# Editing a minibinder against a CULT domain-containing protein

The target is a CULT domain-containing protein from unclassified Pseudomonadota.

Target sequence: MFLGFTETQKQQKTSRLKQKKRKRLFCRFCGSRISDMRYLTSVDGGSPNRVFRNPNGDLYEIITLSDCEGLQDTSPPILEETWFPGYPWVVLHCSSCLTHLGWRWENPGRIPSLFYGLIRERLEEKEN

Starting binder: MEKLSFEGLPKEALEVLSEIYEVAKKNKPSEKIRKFAKAVKAVAKKVSKKTFKKIKPELLKMLEEIEQ

Predicted starting complex, target first:
Amino acid sequence: MFLGFTETQKQQKTSRLKQKKRKRLFCRFCGSRISDMRYLTSVDGGSPNRVFRNPNGDLYEIITLSDCEGLQDTSPPILEETWFPGYPWVVLHCSSCLTHLGWRWENPGRIPSLFYGLIRERLEEKEN
Amino acid sequence: MEKLSFEGLPKEALEVLSEIYEVAKKNKPSEKIRKFAKAVKAVAKKVSKKTFKKIKPELLKMLEEIEQ
């Protein structure tokens, strides 16, 4: 059932689909720009939206993203109790208000070599 | 974040936070000190009490470096 879309029509259709999926992501507490849902990425074949439990029983619903901004590293890399085997984690806080927004995982010898996991309830999602 | 949320933190994390607080009192609070305290809380919430005990000496060493 493929209709012969012109190259311009294909580009417009793809752009509209990306706009419908695009939600910009901001720090919920200060409004700083952090990321965009178009950067959602799957790690190790898993869903980019997953719930993890820390040893205290607290649950974190995180989204994994290939690119983020407005964040600052606040811890050294730590491998212990990583949620992604083989990837040390670094704590990330909002650069503007210091809210704990998530973690970055990084391993130059793997694919992806770097990704972010942000705590979804601490983000504000806004449509374009 | 939360205002003085010490609930649910292991004893060893409270000890590190207490040391950070003492440093802040002596040296006037700095952005480095404030960031470090928040990092310690985030680490303590992510790892087990046993793991935090293992990490605690390195965190205290980092605090000494911040004082300088």
């Amino acid at each position: 059932m493929f209709l012969g879309f012109t190259e311009t029509q294909k580009q417009q259709k793809t752009s509209r689909l990306k706009q419908k999926k695009r939600k910009r992501l901001f720090c919920r507490f200060c409004g700083s720009r952090i990321s965009d849902m178009r950067y959602l990425t799957s790690v190790d074949g898993g869903s980019p939206n997953r719930v993890f439990r820390n040893p205290n029983g607290d649950l974190y619903e995180i989204i994994t993203l290939s690119d983020c901004e407005g964040l600052q590293d606040t811890s050294p890399p730590i491998l212990e109790e990583t949620w992604f085997p083989g990837y040390p984690w670094v704590v990330l806080h909002c650069s503007s208000c210091l809210t704990h927004l998530g973690w970055r995982w990084e391993n130059p010898g793997r694919i992806p070599s770097l990704f972010y996991g942000l705590i979804r309830e601490r983000l504000e999602e806004k449509e374009n | 974040m939360e205002k003085l949320s010490f609930e649910g933190l292991p004893k060893e994390a409270l000890e590190v936070l207490s040391e950070i607080y003492e440093v802040a009192k002596k040296n006037k609070p700095s952005e480095k000190i404030r960031k470090f305290a928040k990092a310690v809380k985030a680490v303590a919430k992510k790892v087990s009490k046993k793991t935090f005990k293992k990490i605690k000496p390195e965190l205290l060493k980092m605090l000494e470096e911040i004082e300088q």

All structures here are modeled, so every effect on binding is a prediction rather than a measurement.

## Helix 2, helix 3 and the loop between them

The first variant carries T51R. Binder Thr51, in helix 3, rests against target Glu80 and Glu81 and hydrogen-bonds to the latter. Predicted binding is much weaker, and the starting sequence remains the working design. The variant cannot be placed reliably on the target. Although arginine complements the nearby charges, it may be too long to reproduce threonine's close hydrogen bond.

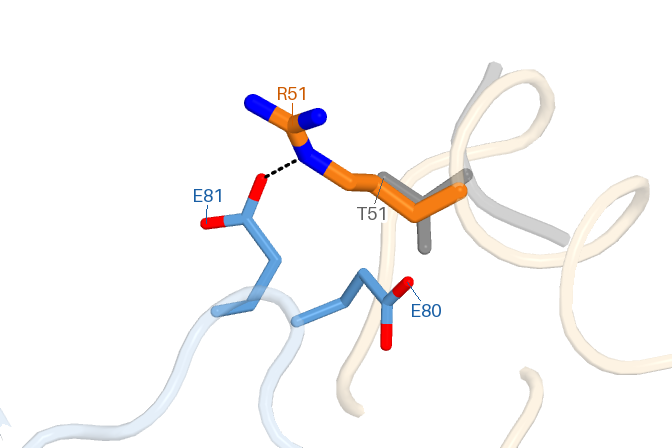
T51R beside target Glu80 and Glu81, with the old side chain gray, the new one orange and target residues blue. Each close-up shows one of several predicted models, with close polar atoms joined by dashes; the description keeps to bonds found in a majority of the models.

A42S adds a hydroxyl to binder Ala42, which sits in helix 2 against target Val91 and His100. Predicted affinity is far lower, with no dependable model of the complex. Burying a polar group beside valine may be costly.

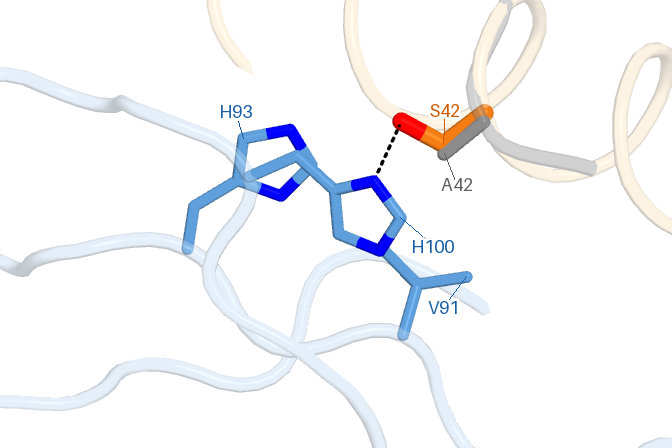
A42S with target Val91, His93 and His100.

S48E changes the binder's loop, where Ser48 touches target Pro55 and hydrogen-bonds to target Glu81 through both backbone and side chain. The result is much weaker predicted binding. The new contacts are uncertain, but the edit removes the bonding hydroxyl and probably crowds two acidic side chains together.

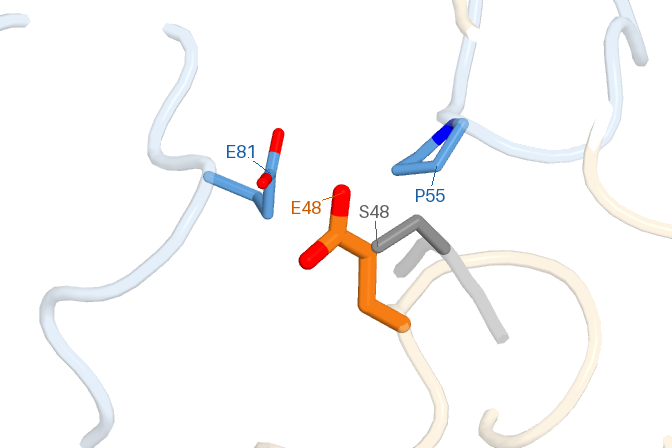
S48E with target Pro55 and Glu81.

K38T and A39H come together in helix 2. Binder Lys38 lies against target His93 and Leu98, while binder Ala39 meets target Thr74. This pair has far lower predicted affinity and no trustworthy docked arrangement. Threonine may destabilize the helix, or the histidine ring may fit poorly; the effects cannot be separated.

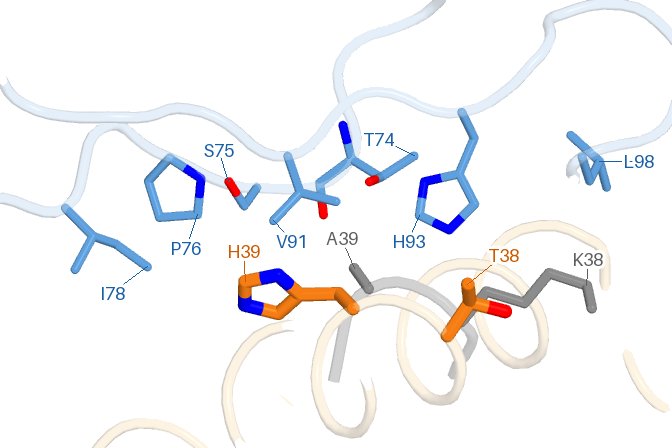
K38T and A39H near target Thr74, Ser75, His93 and Leu98.

T51I replaces the binder threonine that bonds to target Glu81 with a similarly branched, nonpolar residue. Predicted binding is much weaker, and the binder's placement is uncertain. Together with the arginine variant, this suggests that the position depends on a hydroxyl carried on a short side chain.

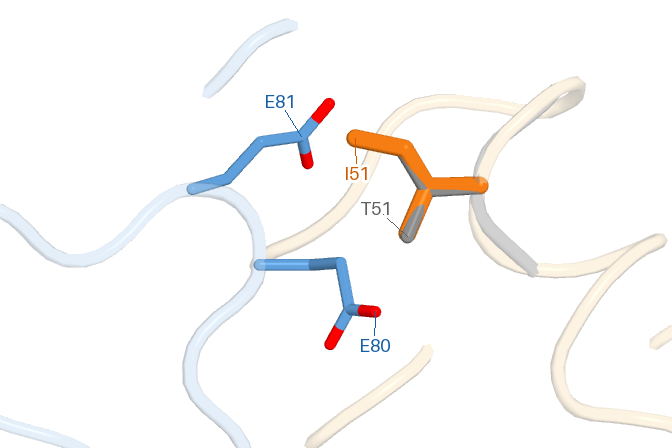
T51I, overlaid on the earlier design's pose, with target Glu80 and Glu81.

## The middle and end of helix 2

A39V and A42E enlarge two binder alanines, the first facing target Thr74 and the second target Val91 and His100. Predicted affinity is lower. Binder Val39 now also reaches target Ser75, and binder Glu42 adds a hydrogen bond to His100. In the loop, however, binder Val47 and Ser48 lose their packing against target Glu81 and Pro55, respectively. The added bulk may shift the binder, trading contacts in one place for contacts in another.

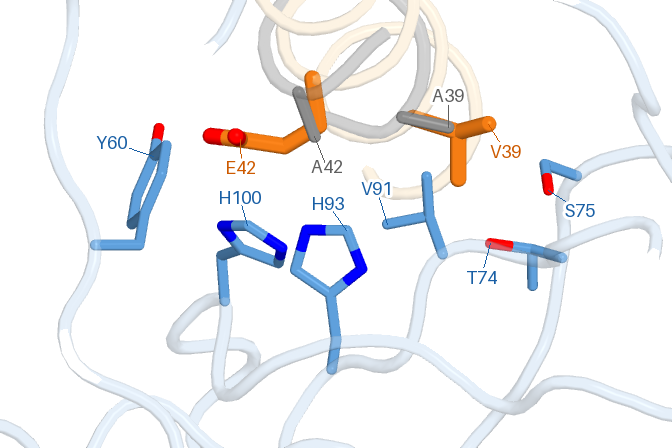
A39V and A42E with target Thr74, Ser75, Val91 and His100.

K46I replaces binder Lys46, which lies among target Trp83, Trp89 and Trp103 and hydrogen-bonds to the backbone of target Glu81. Binding is predicted to be far weaker, and no reliable complex emerges. Aromatic rings attract lysine's positive tip through cation–π interactions. Isoleucine offers neither that charge nor a side-chain hydrogen bond, which likely explains the loss.

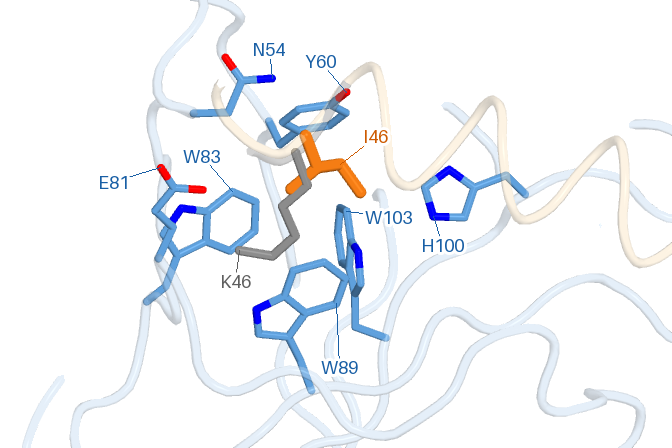
K46I with target Glu81, Trp83, Trp89 and Trp103.

K45W alters the neighboring binder lysine, whose backbone hydrogen-bonds to target Asn54. The variant has lower predicted affinity. Trp45 keeps the backbone bond, but a salt bridge between binder Lys54 and target Glu80 disappears. The large ring may subtly change how the binder sits, though the local contacts offer no explanation.

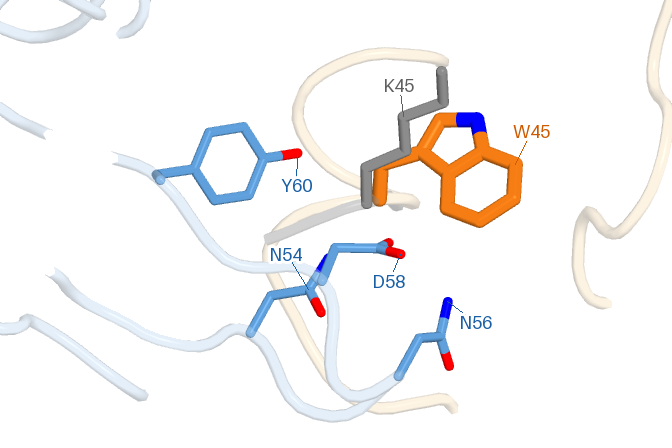
K45W with target Asn54, Asn56, Asp58 and Tyr60.

K46S and S48A edit both the binder lysine among the target's tryptophans and the loop serine that bonds to target Glu81. Predicted binding is much weaker, leaving the bound geometry unresolved. Serine probably cannot reach as far as lysine, and alanine lacks a hydroxyl, so either edit could be responsible.

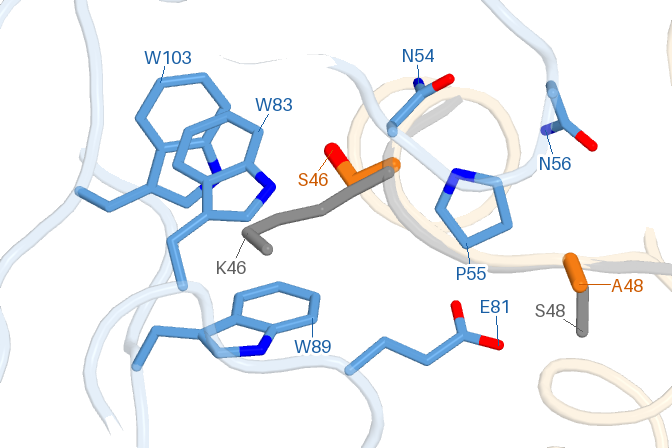
K46S and S48A with target Pro55, Glu81, Trp83, Trp89 and Trp103.

A42L puts a larger hydrophobic side chain where binder Ala42 meets target Val91 and His100. Affinity is predicted to be far lower, and the model finds no convincing placement. Since serine and the glutamate-containing pair also lose ground, this spot appears to favor a residue that is both small and nonpolar.

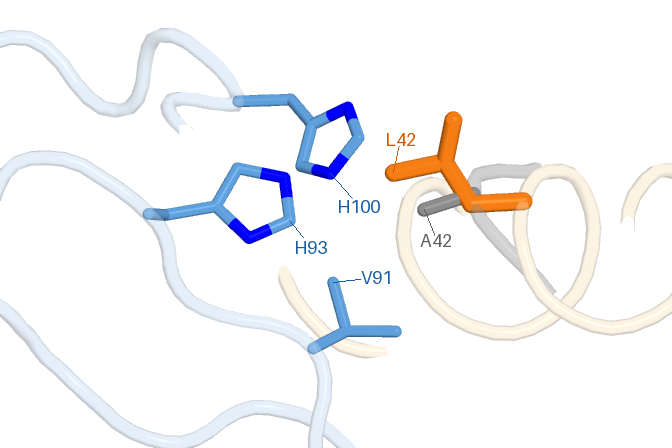
A42L with target Val91, His93 and His100.

## Contacts around target Glu80, Glu81 and Asn54

K54F replaces binder Lys54, the helix 3 residue that forms a salt bridge with target Glu80. Predicted binding is weaker. Phe54 still touches Glu80, but a neutral ring is probably a poorer partner for a carboxylate than a positive amine is.

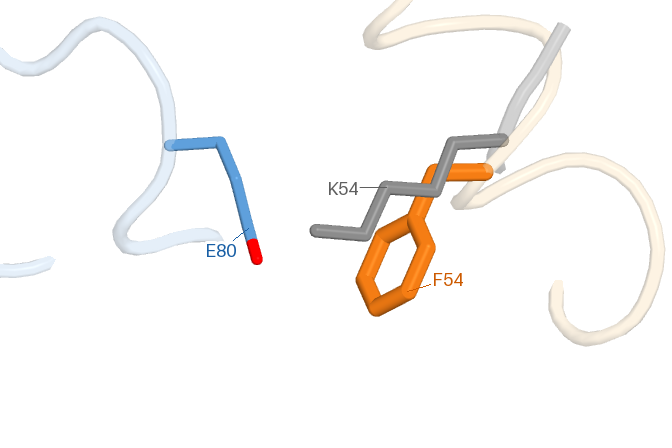
K54F with target Glu80.

K45Q and K46A change adjacent binder lysines, one bonded through its backbone to target Asn54 and the other lodged among the target's tryptophans. Predicted affinity is much lower, with no clear binding mode. Losing Lys46 is the likely cause given the earlier variants, although this pair does not isolate it.

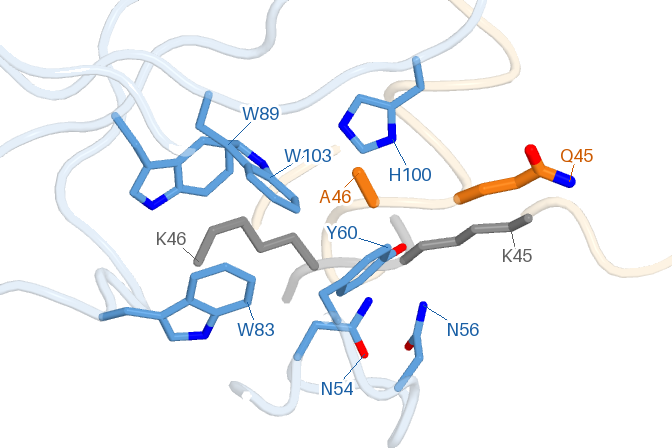
K45Q and K46A with target Asn54, Trp83, Trp89 and Trp103.

K45E reverses the charge of binder Lys45, the backbone partner of target Asn54. Predicted binding is stronger, and this variant becomes the working design. Glu45 retains the backbone bond, while binder Val47 and Thr51 lose some packing against target Glu81. These contacts do not explain the gain. One possibility is that glutamate eases charge repulsion along the lysine-rich helix.

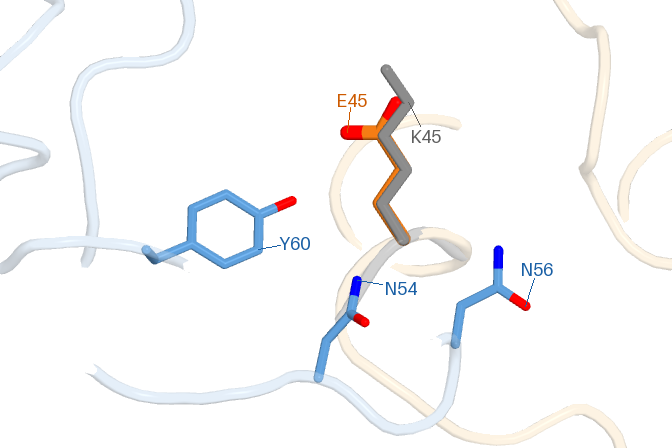
K45E with target Asn54, Asn56 and Tyr60.

## The binding face of helix 2 and the adjoining loop

With Glu45 carried forward, the next variant adds V43M and K46D. Binder Val43 contacts target Ile78 and Trp89, beside the tryptophan cluster that holds binder Lys46. Predicted affinity is far lower than the working design's, and the contacts cannot be assigned with confidence. A short, negative aspartate should suit the aromatic faces poorly, while methionine's share of the loss is unknown.

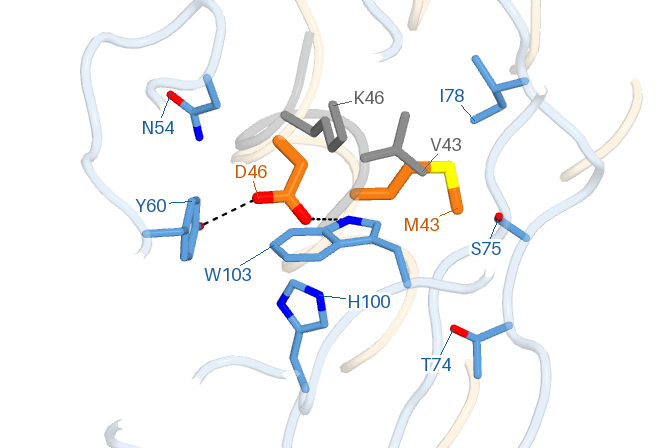
V43M and K46D with target residues including Ile78, His100 and Trp103.

S48K and I55M pair a loop edit with one in helix 3. Binder Ser48 touches target Pro55 and bonds to target Glu81, whereas binder Ile55 only grazes target Ile78. Much weaker predicted binding follows, without a credible model of the complex. Methionine may contribute, but every variant lacking Ser48 fares badly, suggesting that even a complementary charge cannot replace its compact hydroxyl.

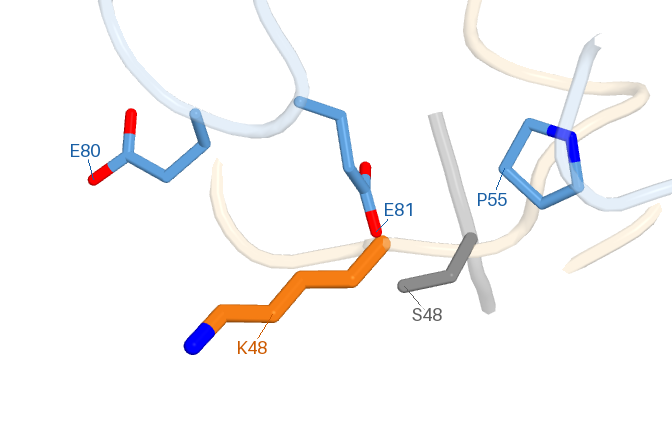
S48K, overlaid on the earlier design's pose, with target Pro55, Glu80 and Glu81.

K38A and A39M shorten the binder side chain against target His93 and Leu98 and lengthen the one against target Thr74. Predicted affinity is higher, and both edits join the working design. Ala38 keeps both of lysine's partners, and Met39 spans target Thr74 and Ser75, although binder Lys54 loses its salt bridge to target Glu80. Alanine favors helices, and flexible methionine may follow this surface better than the histidine or valine tried earlier. Neither edit is tested alone, so the gain belongs to the pair.

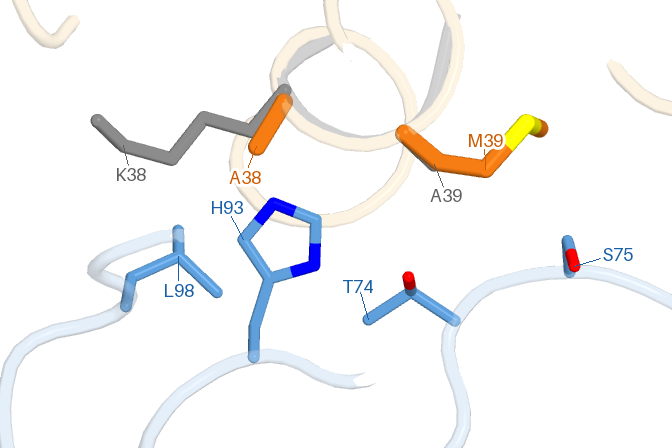
K38A and A39M with target Thr74, Ser75, His93 and Leu98.

## The whole interface

The best design overall combines K38A, A39M and K45E. Its predicted binding is much stronger than that of the starting binder, and its interface is modeled with confidence.

Final binder: MEKLSFEGLPKEALEVLSEIYEVAKKNKPSEKIRKFAAMVKAVAEKVSKKTFKKIKPELLKMLEEIEQ

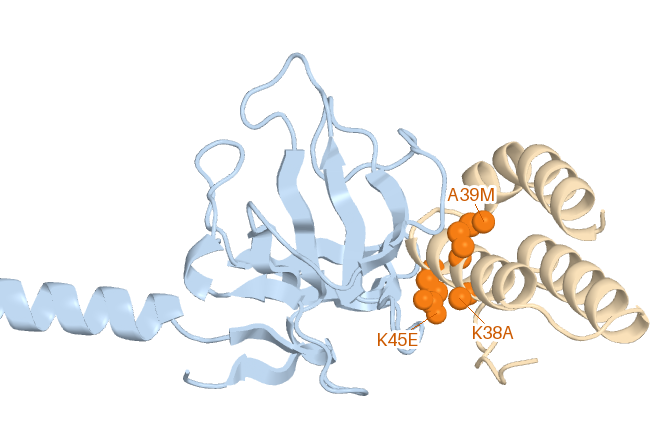
The final complex, with the target pale blue, the binder pale orange and side chains that differ from the start shown as orange spheres.

The predictions favor a binder anchored by Lys46, whose long, positive side chain lies among target Trp83, Trp89 and Trp103. They also favor short hydroxyl-bearing residues, binder Ser48 and Thr51, for hydrogen bonding to target Glu81. Along helix 2, small Ala42 fits against target Val91 and His100, and nonpolar Val43 covers target Ile78 and Trp89, though that valine is never edited alone.

Around this core, the favored binder residues are glutamate at 45 and alanine at 38 paired with methionine at 39. Lysine is preferred to phenylalanine at binder position 54, even though the best design manages without its salt bridge. The predictions argue against short, nonpolar or acidic replacements at 46, removing the hydroxyl at 48 or 51, adding bulk or polarity at 42, and placing tryptophan at 45.